# Tuning a helical minibinder against a hemerythrin domain protein

The target was a hemerythrin HHE cation binding domain-containing protein from Rhodothalassium salexigens.

Target sequence: MTGTDQRTDNVIPGPGRLPTRGDVARSMDETVQALLAGLETVVDCADAARRLTPVEDRDERLDRFCAAIAEMAQPTLAALAERFDTVCREARLDPRRERAIILPRAEMVIAYFKELAILHGAAFDRDLAAPGPLQSEALSRLDLLLHTQVDHLLEGR

Starting binder: MPSRAEKIRRVSDEFDREWNRLQRELRELADRAKKPFTPENFDKMIDTLEKMAATLRKREERIKSL

Here is the predicted structure of the unmutated complex.
Amino acid sequence: MTGTDQRTDNVIPGPGRLPTRGDVARSMDETVQALLAGLETVVDCADAARRLTPVEDRDERLDRFCAAIAEMAQPTLAALAERFDTVCREARLDPRRERAIILPRAEMVIAYFKELAILHGAAFDRDLAAPGPLQSEALSRLDLLLHTQVDHLLEGR
Amino acid sequence: MPSRAEKIRRVSDEFDREWNRLQRELRELADRAKKPFTPENFDKMIDTLEKMAATLRKREERIKSL
């Protein structure tokens, strides 16, 4: 009977440790960065339009411009919430119990869209009057969304 | 038998491709702003922004229907 040297298998570092709340928060920061990065071109476009003013029908064009920006807010929050649900499930966390991770990020996104949608009065020359009807309606919806926050978007989960 | 998460990923991948295409178009229009800029180019910027908003709404609607 020979003695058996038992060479144990190498301990292979697994890539599969469960994500922490910190890892989820970092993933949400990356998601916000990605979502807002596409909107930096919107700022560049507004700056370009400002440099080329005046153009014919400028107020109507600015109204449509700002309304289109503001209309992006709710579906962007839906995308953020969907990503949050996914990363929470990967970490075996309940997204309904982890709202403290997403709420500050959702509020930042809404505030960003609100600032972009007000661009009409801030980014264009001093002759600009009150917001047009499309911009006014969109800003009202952003204010409602900000007051109800992302919890309203998560209620169906 | 794809899971709900798999369906969401597929919708999100389709969205990402269209979104990235529209962002490239918007970037190109912004870069033209360093040249004479016509009302026509501004209208194209507005149209592209409206398409980006519509793409986001379409994604939301498709995910709601899952």

The starting design was a 66-residue minibinder, two helices joined by a loop and laid against the target's helices. Its first helix ran along the target's Gly38, Thr41, Cys45 and Ala48. Its second placed Phe42, Ile46 and Leu49 against the target's Phe65 and formed salt bridges to the target's Arg61, Arg64 and Glu82.

All structures and binding effects here came from computer prediction, not laboratory experiments. Each mutant was made from, and compared with, the best design so far, called the reference.

Mutant 1. With glutamate in place of Asp43 and phenylalanine in place of Arg57, the modelled complex seemed far more loosely bound. On the second helix, Asp43 had paired with the target's Arg61, while Arg57 had only grazed its Glu71 and Pro75. Glutamate kept the charge, so trading a positive side chain for a greasy ring beside Glu71 was a plausible culprit, but no reliable pose emerged to check.

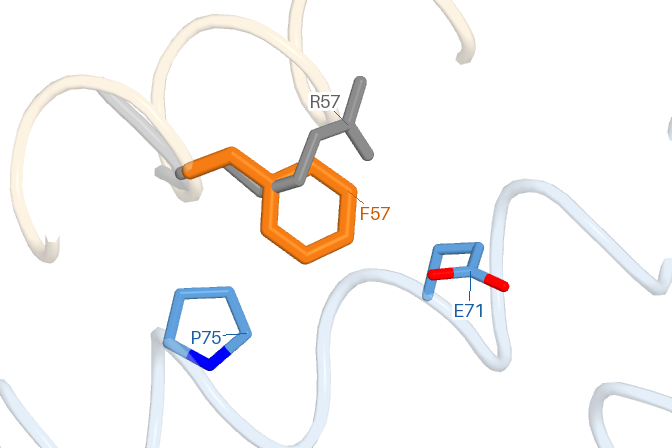
Phenylalanine in place of Arg57, laid onto the reference pose near the target's Glu71 and Pro75, with the old side chain gray, the new one orange and target residues blue. The close-ups each come from a single predicted structure, whose polar contacts are dashed; only those that persist from model to model count as bonds in the text.

Mutant 2. According to the structural model, methionine in place of Gln23 and serine in place of Glu60 decreased binding. Met23 rested on the target's Gly38 as glutamine had, but the short Ser60 lost glutamate's contact with the target's Ala78. The binder's Ala33 also left the target's Ala48. Either edit could have been responsible.

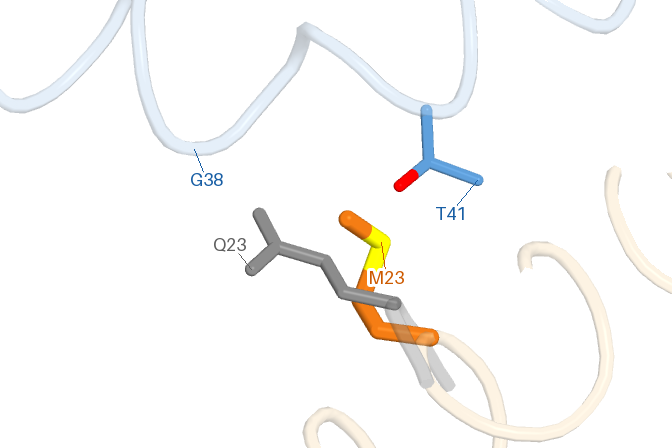
Methionine in place of Gln23, with the target's Gly38 and Thr41.

Mutant 3. Glutamine in place of Ala53 likely made a much looser binder. The alanine, midway along the second helix, had sat against the target's Glu71, and the model could not place the mutant convincingly. A longer side chain may not have fitted where the helices ran so close.

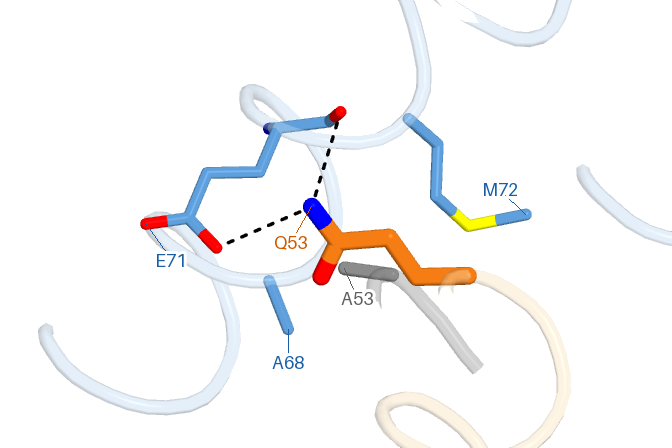
Glutamine in place of Ala53, with the target's Ala68, Glu71 and Met72.

Mutant 4. Next came serine in place of Leu49, and predicted affinity rose. Leucine had touched the target's Phe65 and Met72, whereas serine touched Phe65 and Val42. Although the binder's Ala33 lost its contact, the first helix gained elsewhere: Phe15 met the target's Leu35, and Arg9 and Asp16 formed salt bridges to the target's Glu90 and Arg83. Shrinking an interface leucine often costs binding, but here it may have let the binder settle closer. This became the reference.

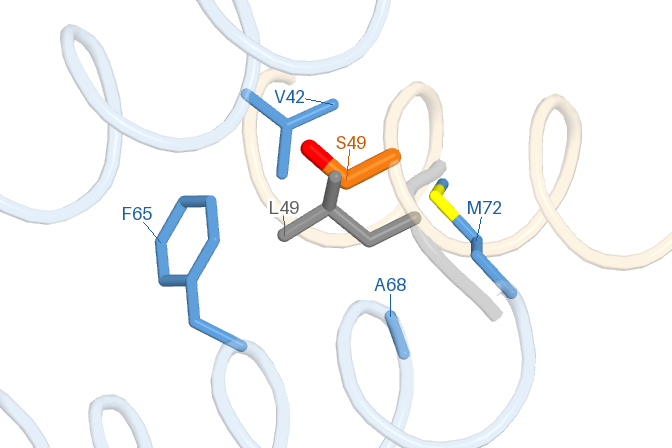
Serine in place of Leu49, with the target's Val42, Phe65, Ala68 and Met72.

Mutant 5. Phenylalanine in place of Asp43, with asparagine in place of Asp47, seemed to hurt predicted binding badly. The aspartates, a helical turn apart, had paired with the target's Arg61 and Arg64. No dependable pose remained, perhaps because the edits stripped negative charge from a surface facing a positive patch.

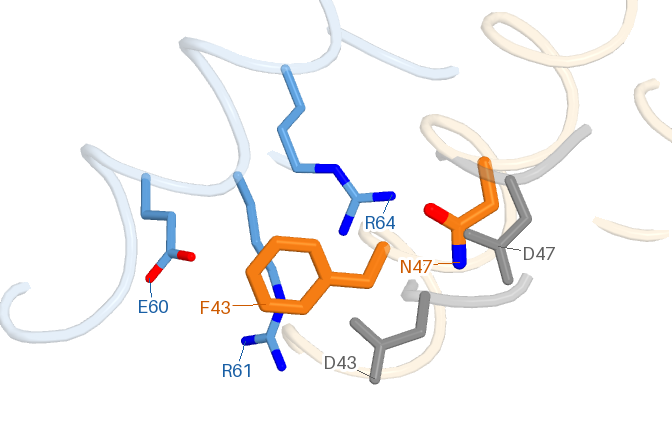
Phenylalanine in place of Asp43 and asparagine in place of Asp47, laid onto the reference pose near the target's Glu60, Arg61 and Arg64.

Mutant 6. When lysine in place of Pro36 and serine in place of Pro39 were introduced, computed binding improved. Position 36, in the loop, made no lasting target contact either way. At the start of the second helix, Pro39 had only brushed the target's Arg61, but Ser39 hydrogen-bonded to it. The binder's Phe37 and Phe42 also reached the target's Ala49 and Leu62, respectively. The new bond, a more flexible loop or both may have helped, and both edits joined the reference.

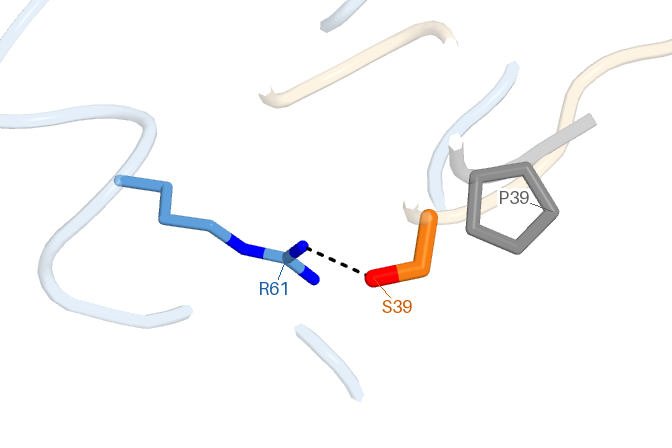
Serine in place of Pro39, with the target's Arg61.

Mutant 7. With tyrosine in place of Ile46, the predicted complex seemed much less tightly bound. Isoleucine had nestled among the target's Arg61, Arg64 and Phe65, and the mutant had no trustworthy pose. That site probably suited a compact hydrophobic side chain better than a long ring with a polar tip.

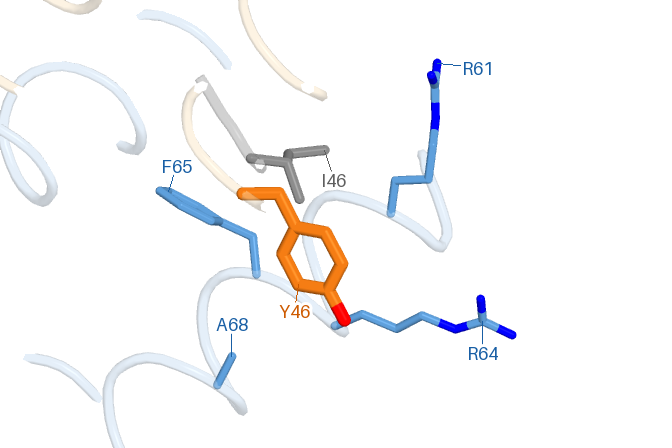
Tyrosine in place of Ile46, with the target's Arg61, Arg64, Phe65 and Ala68.

Mutant 8. In the model, histidine in place of Arg9 and asparagine in place of Asp47 left binding about the same. Their salt bridges to the target's Glu90 and Arg64 each became a hydrogen bond to the same partner, so polar contact seemed enough. This cast suspicion on Phe43 in mutant 5, although the reference had since changed. Neither edit was kept.

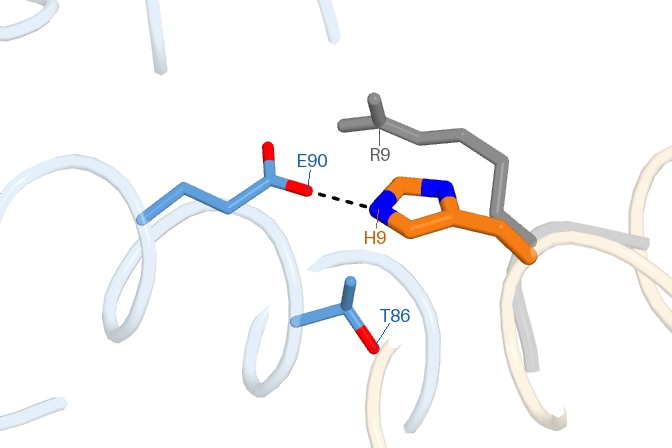
Histidine in place of Arg9, with the target's Thr86 and Glu90.

Mutant 9. Leucine in place of Ser49, restoring the original residue, likely made the binder far looser. Serine had fitted against the target's Val42 and Phe65, and with leucine the pose became uncertain. This supported a preference for a small side chain, though the contacts did not explain why the starting design had coped better with leucine.

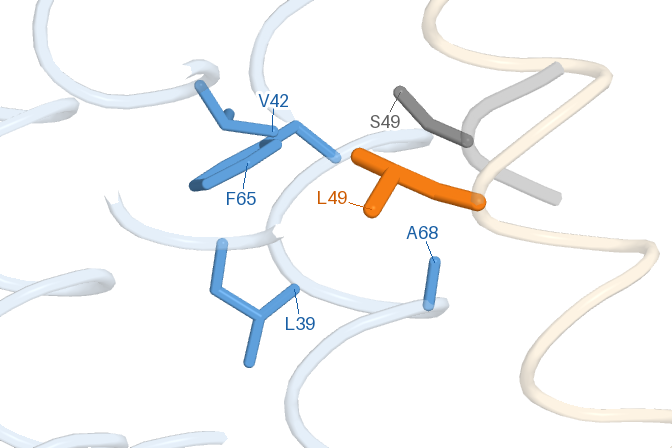
Leucine in place of Ser49, with the target's Leu39, Val42, Phe65 and Ala68.

Mutant 10. For glycine in place of Leu26 and threonine in place of Ile46, predicted affinity fell sharply. From the first helix, Leu26 had covered the target's Thr41, Val42 and Cys45; glycine scarcely reached Thr41. Thr46 kept the target's Arg64 and Phe65 but lost Arg61. The binder's Gln23 also lost a hydrogen bond to the target's Thr41, while Phe37 gained the target's Ala48. Thinner hydrophobic packing, perhaps with a helix weakened by glycine, was the likely cause.

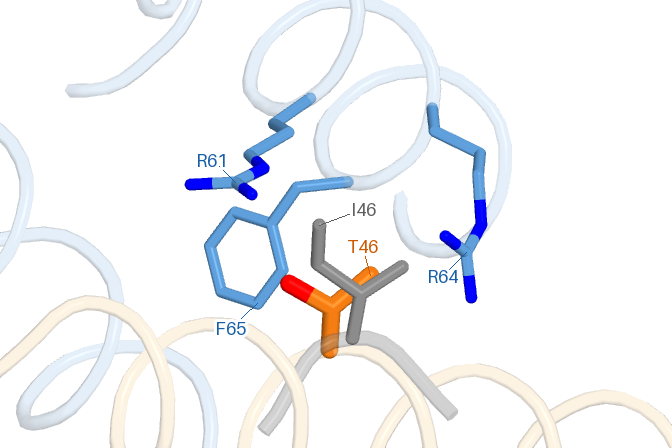
Threonine in place of Ile46, with the target's Arg61, Arg64 and Phe65.

Mutant 11. Glycine in place of Ile8 looked neutral for predicted binding. Both residues, early in the first helix, only skimmed the target's Thr86, so there was probably little to lose. The binder's Ala5 and Met45 picked up the target's Arg89 and Phe65 with no net benefit, and the reference stood.

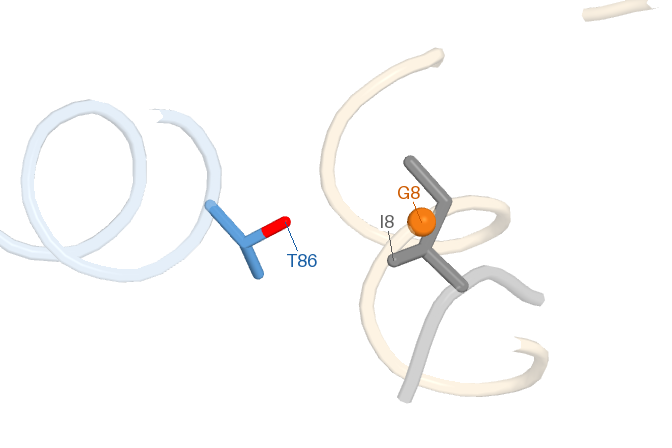
Glycine in place of Ile8, with the target's Thr86.

Mutant 12. Introducing glycine in place of Arg59 and glutamine in place of Glu60 greatly weakened modelled binding. Late in the second helix, Arg59 had lain on the target's Ala79 and paired with its Glu82, while Glu60 had touched its Ala78. Glycine could supply neither of arginine's interactions, but without a credible pose or separate edits the cause stayed open.

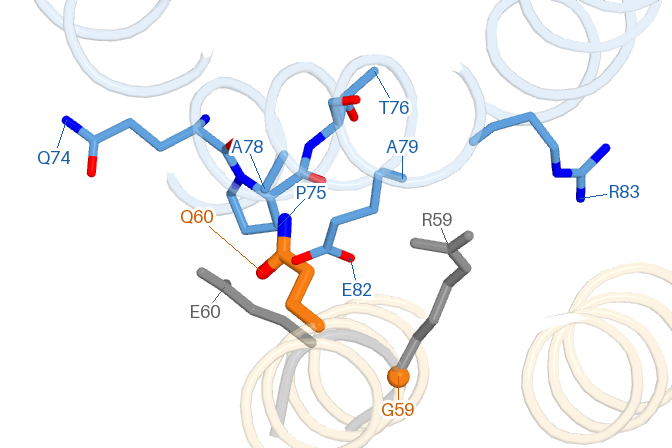
Glycine in place of Arg59 and glutamine in place of Glu60, laid onto the reference pose near the target's Ala78, Ala79 and Glu82.

Mutant 13. With tyrosine in place of Lys34 and isoleucine in place of Phe42, the computed complex seemed more tightly bound. Ending the first helix, Lys34 had hardly touched the target's Arg51 and Leu52; tyrosine lay on its Ala48 and hydrogen-bonded to Arg51. Ile42 gave up the target's Ala49, Arg61, Leu62 and Phe65 for Leu52, and the binder's Phe37 lost the target's Ala49. The contacts pointed to tyrosine as the helpful edit, without proving it. Both were carried forward.

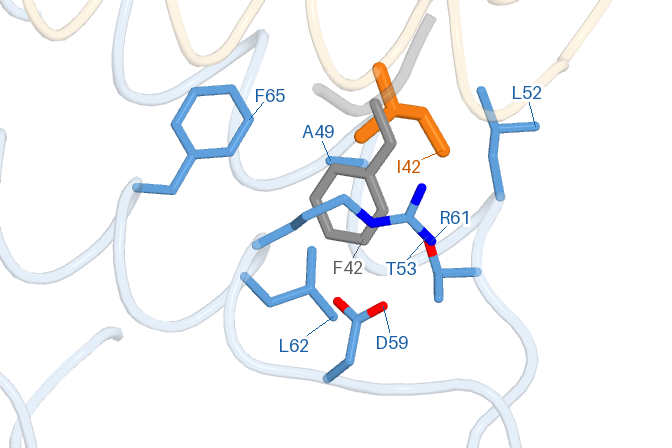
Isoleucine in place of Phe42, with target residues including Ala49, Leu52, Arg61, Leu62 and Phe65.

Mutant 14. According to the model, leucine in place of Ala30 and phenylalanine in place of Ile42 increased binding. Ala30, on the first helix, had just brushed the target's Cys45, whereas leucine packed against Cys45 and Asp44. Phe42 exchanged the target's Leu52 for Ala49, Arg61 and Phe65, and the binder's Gln23 lost packing on the target's Thr41. Both larger side chains plausibly filled spare room, and this became the reference.

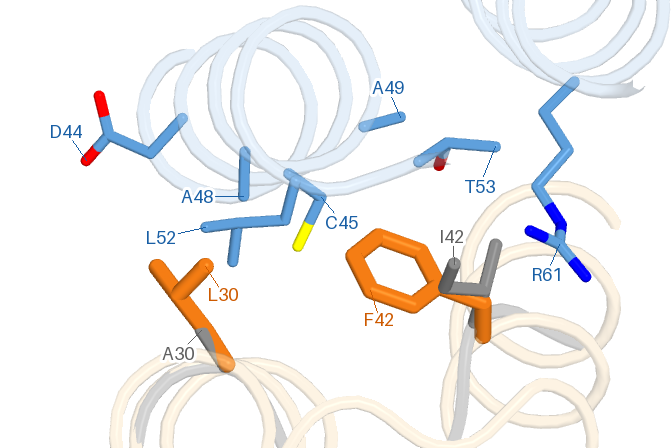
Leucine in place of Ala30 and phenylalanine in place of Ile42, with target residues including Asp44, Cys45, Ala49 and Arg61.

Mutant 15. Lysine in place of Glu50, with leucine in place of Glu60, likely gave a far looser binder. Glu50 had formed a salt bridge with the target's Arg64, while Glu60 had lightly touched its Gln74, Pro75 and Ala78. Repulsion between lysine and arginine was a natural explanation, though the model offered no firm pose and leucine may have contributed.

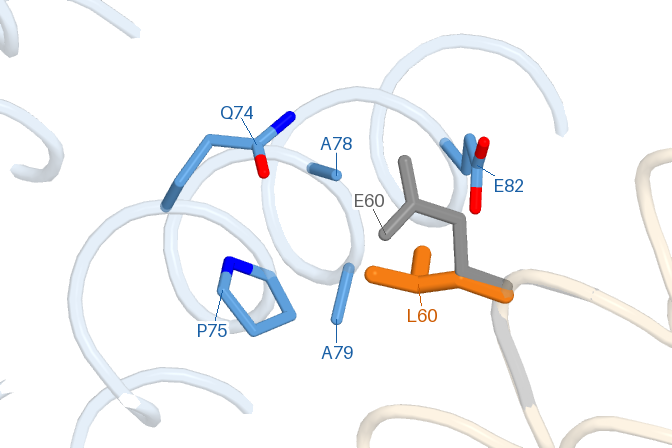
Leucine in place of Glu60, laid onto the reference pose near the target's Gln74, Pro75 and Ala78.

Mutant 16. Then came methionine in place of Leu30 and arginine in place of Ala53, and expected affinity dropped steeply. Met30 kept leucine's contacts, while Arg53 added the target's Ala68 to the Met72 that alanine had touched. The binder shifted, however: its Ser39 lost the bond to the target's Arg61, and its Ile46 left the target's Arg64 and Phe65. Together with mutant 3, this suggested that bulk at position 53 pushed the helix out of place.

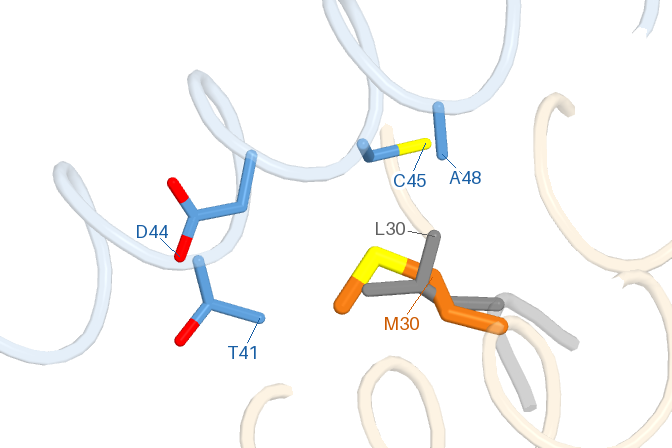
Methionine in place of Leu30, with the target's Thr41, Asp44, Cys45 and Ala48.

Mutant 17. Alanine in place of Leu30 and proline in place of Ser39, both original residues, seemed to hurt predicted binding. Packing on the target's Asp44 and Cys45 dwindled to a slight touch on Cys45, and the hydrogen bond to its Arg61 vanished. At least one of those interactions probably mattered.

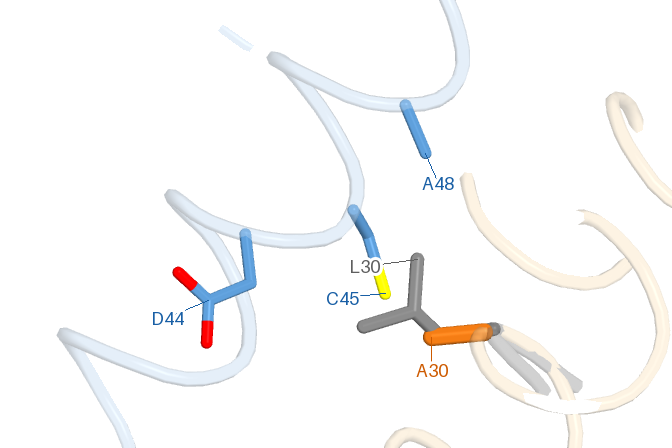
Alanine in place of Leu30, with the target's Asp44, Cys45 and Ala48.

The best design overall was mutant 14, with a confidently modelled interface and much better predicted binding than the start. It carried leucine in place of Ala30, tyrosine in place of Lys34, lysine in place of Pro36, serine in place of Pro39 and serine in place of Leu49.

Final binder: MPSRAEKIRRVSDEFDREWNRLQRELRELLDRAYKKFTSENFDKMIDTSEKMAATLRKREERIKSL

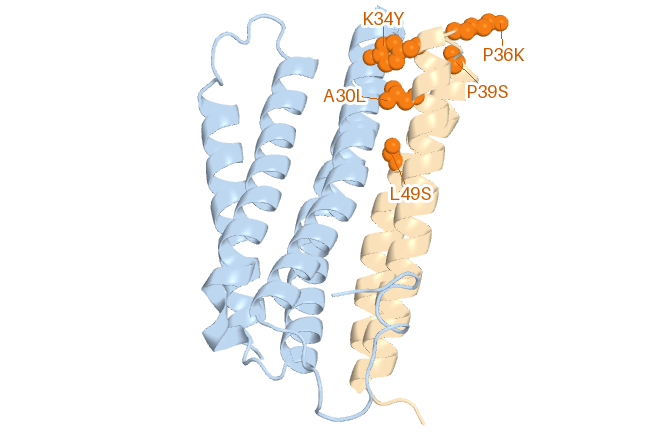
The whole final complex, with the target pale blue, the binder pale orange and side chains that differ from the start as orange spheres.

For this target, the predictions favored hydrophobic packing of the right size. The binder's Leu26, Leu30 and Tyr34 covered the target's helix from Thr41 to Leu52, with Phe15 and Trp19, never varied, extending that strip to the target's Leu35. The binder's Phe42 and Ile46 met the target's Phe65. The clearest evidence, from single edits, favored small residues at binder positions 49 and 53 and isoleucine over tyrosine at 46.

Around that core, the predictions favored polar partners: the binder's Ser39 by the target's Arg61, its Glu50 by Arg64 and its Arg59 by Glu82, though each was tested only in paired edits. Binder positions 8, 9 and 47 appeared more forgiving. The changes to avoid were bulk at 46, 49 or 53 and, less certainly, glycine at 26 or 59, an aromatic ring at 43 or 57, and positive charge facing the target's Arg64.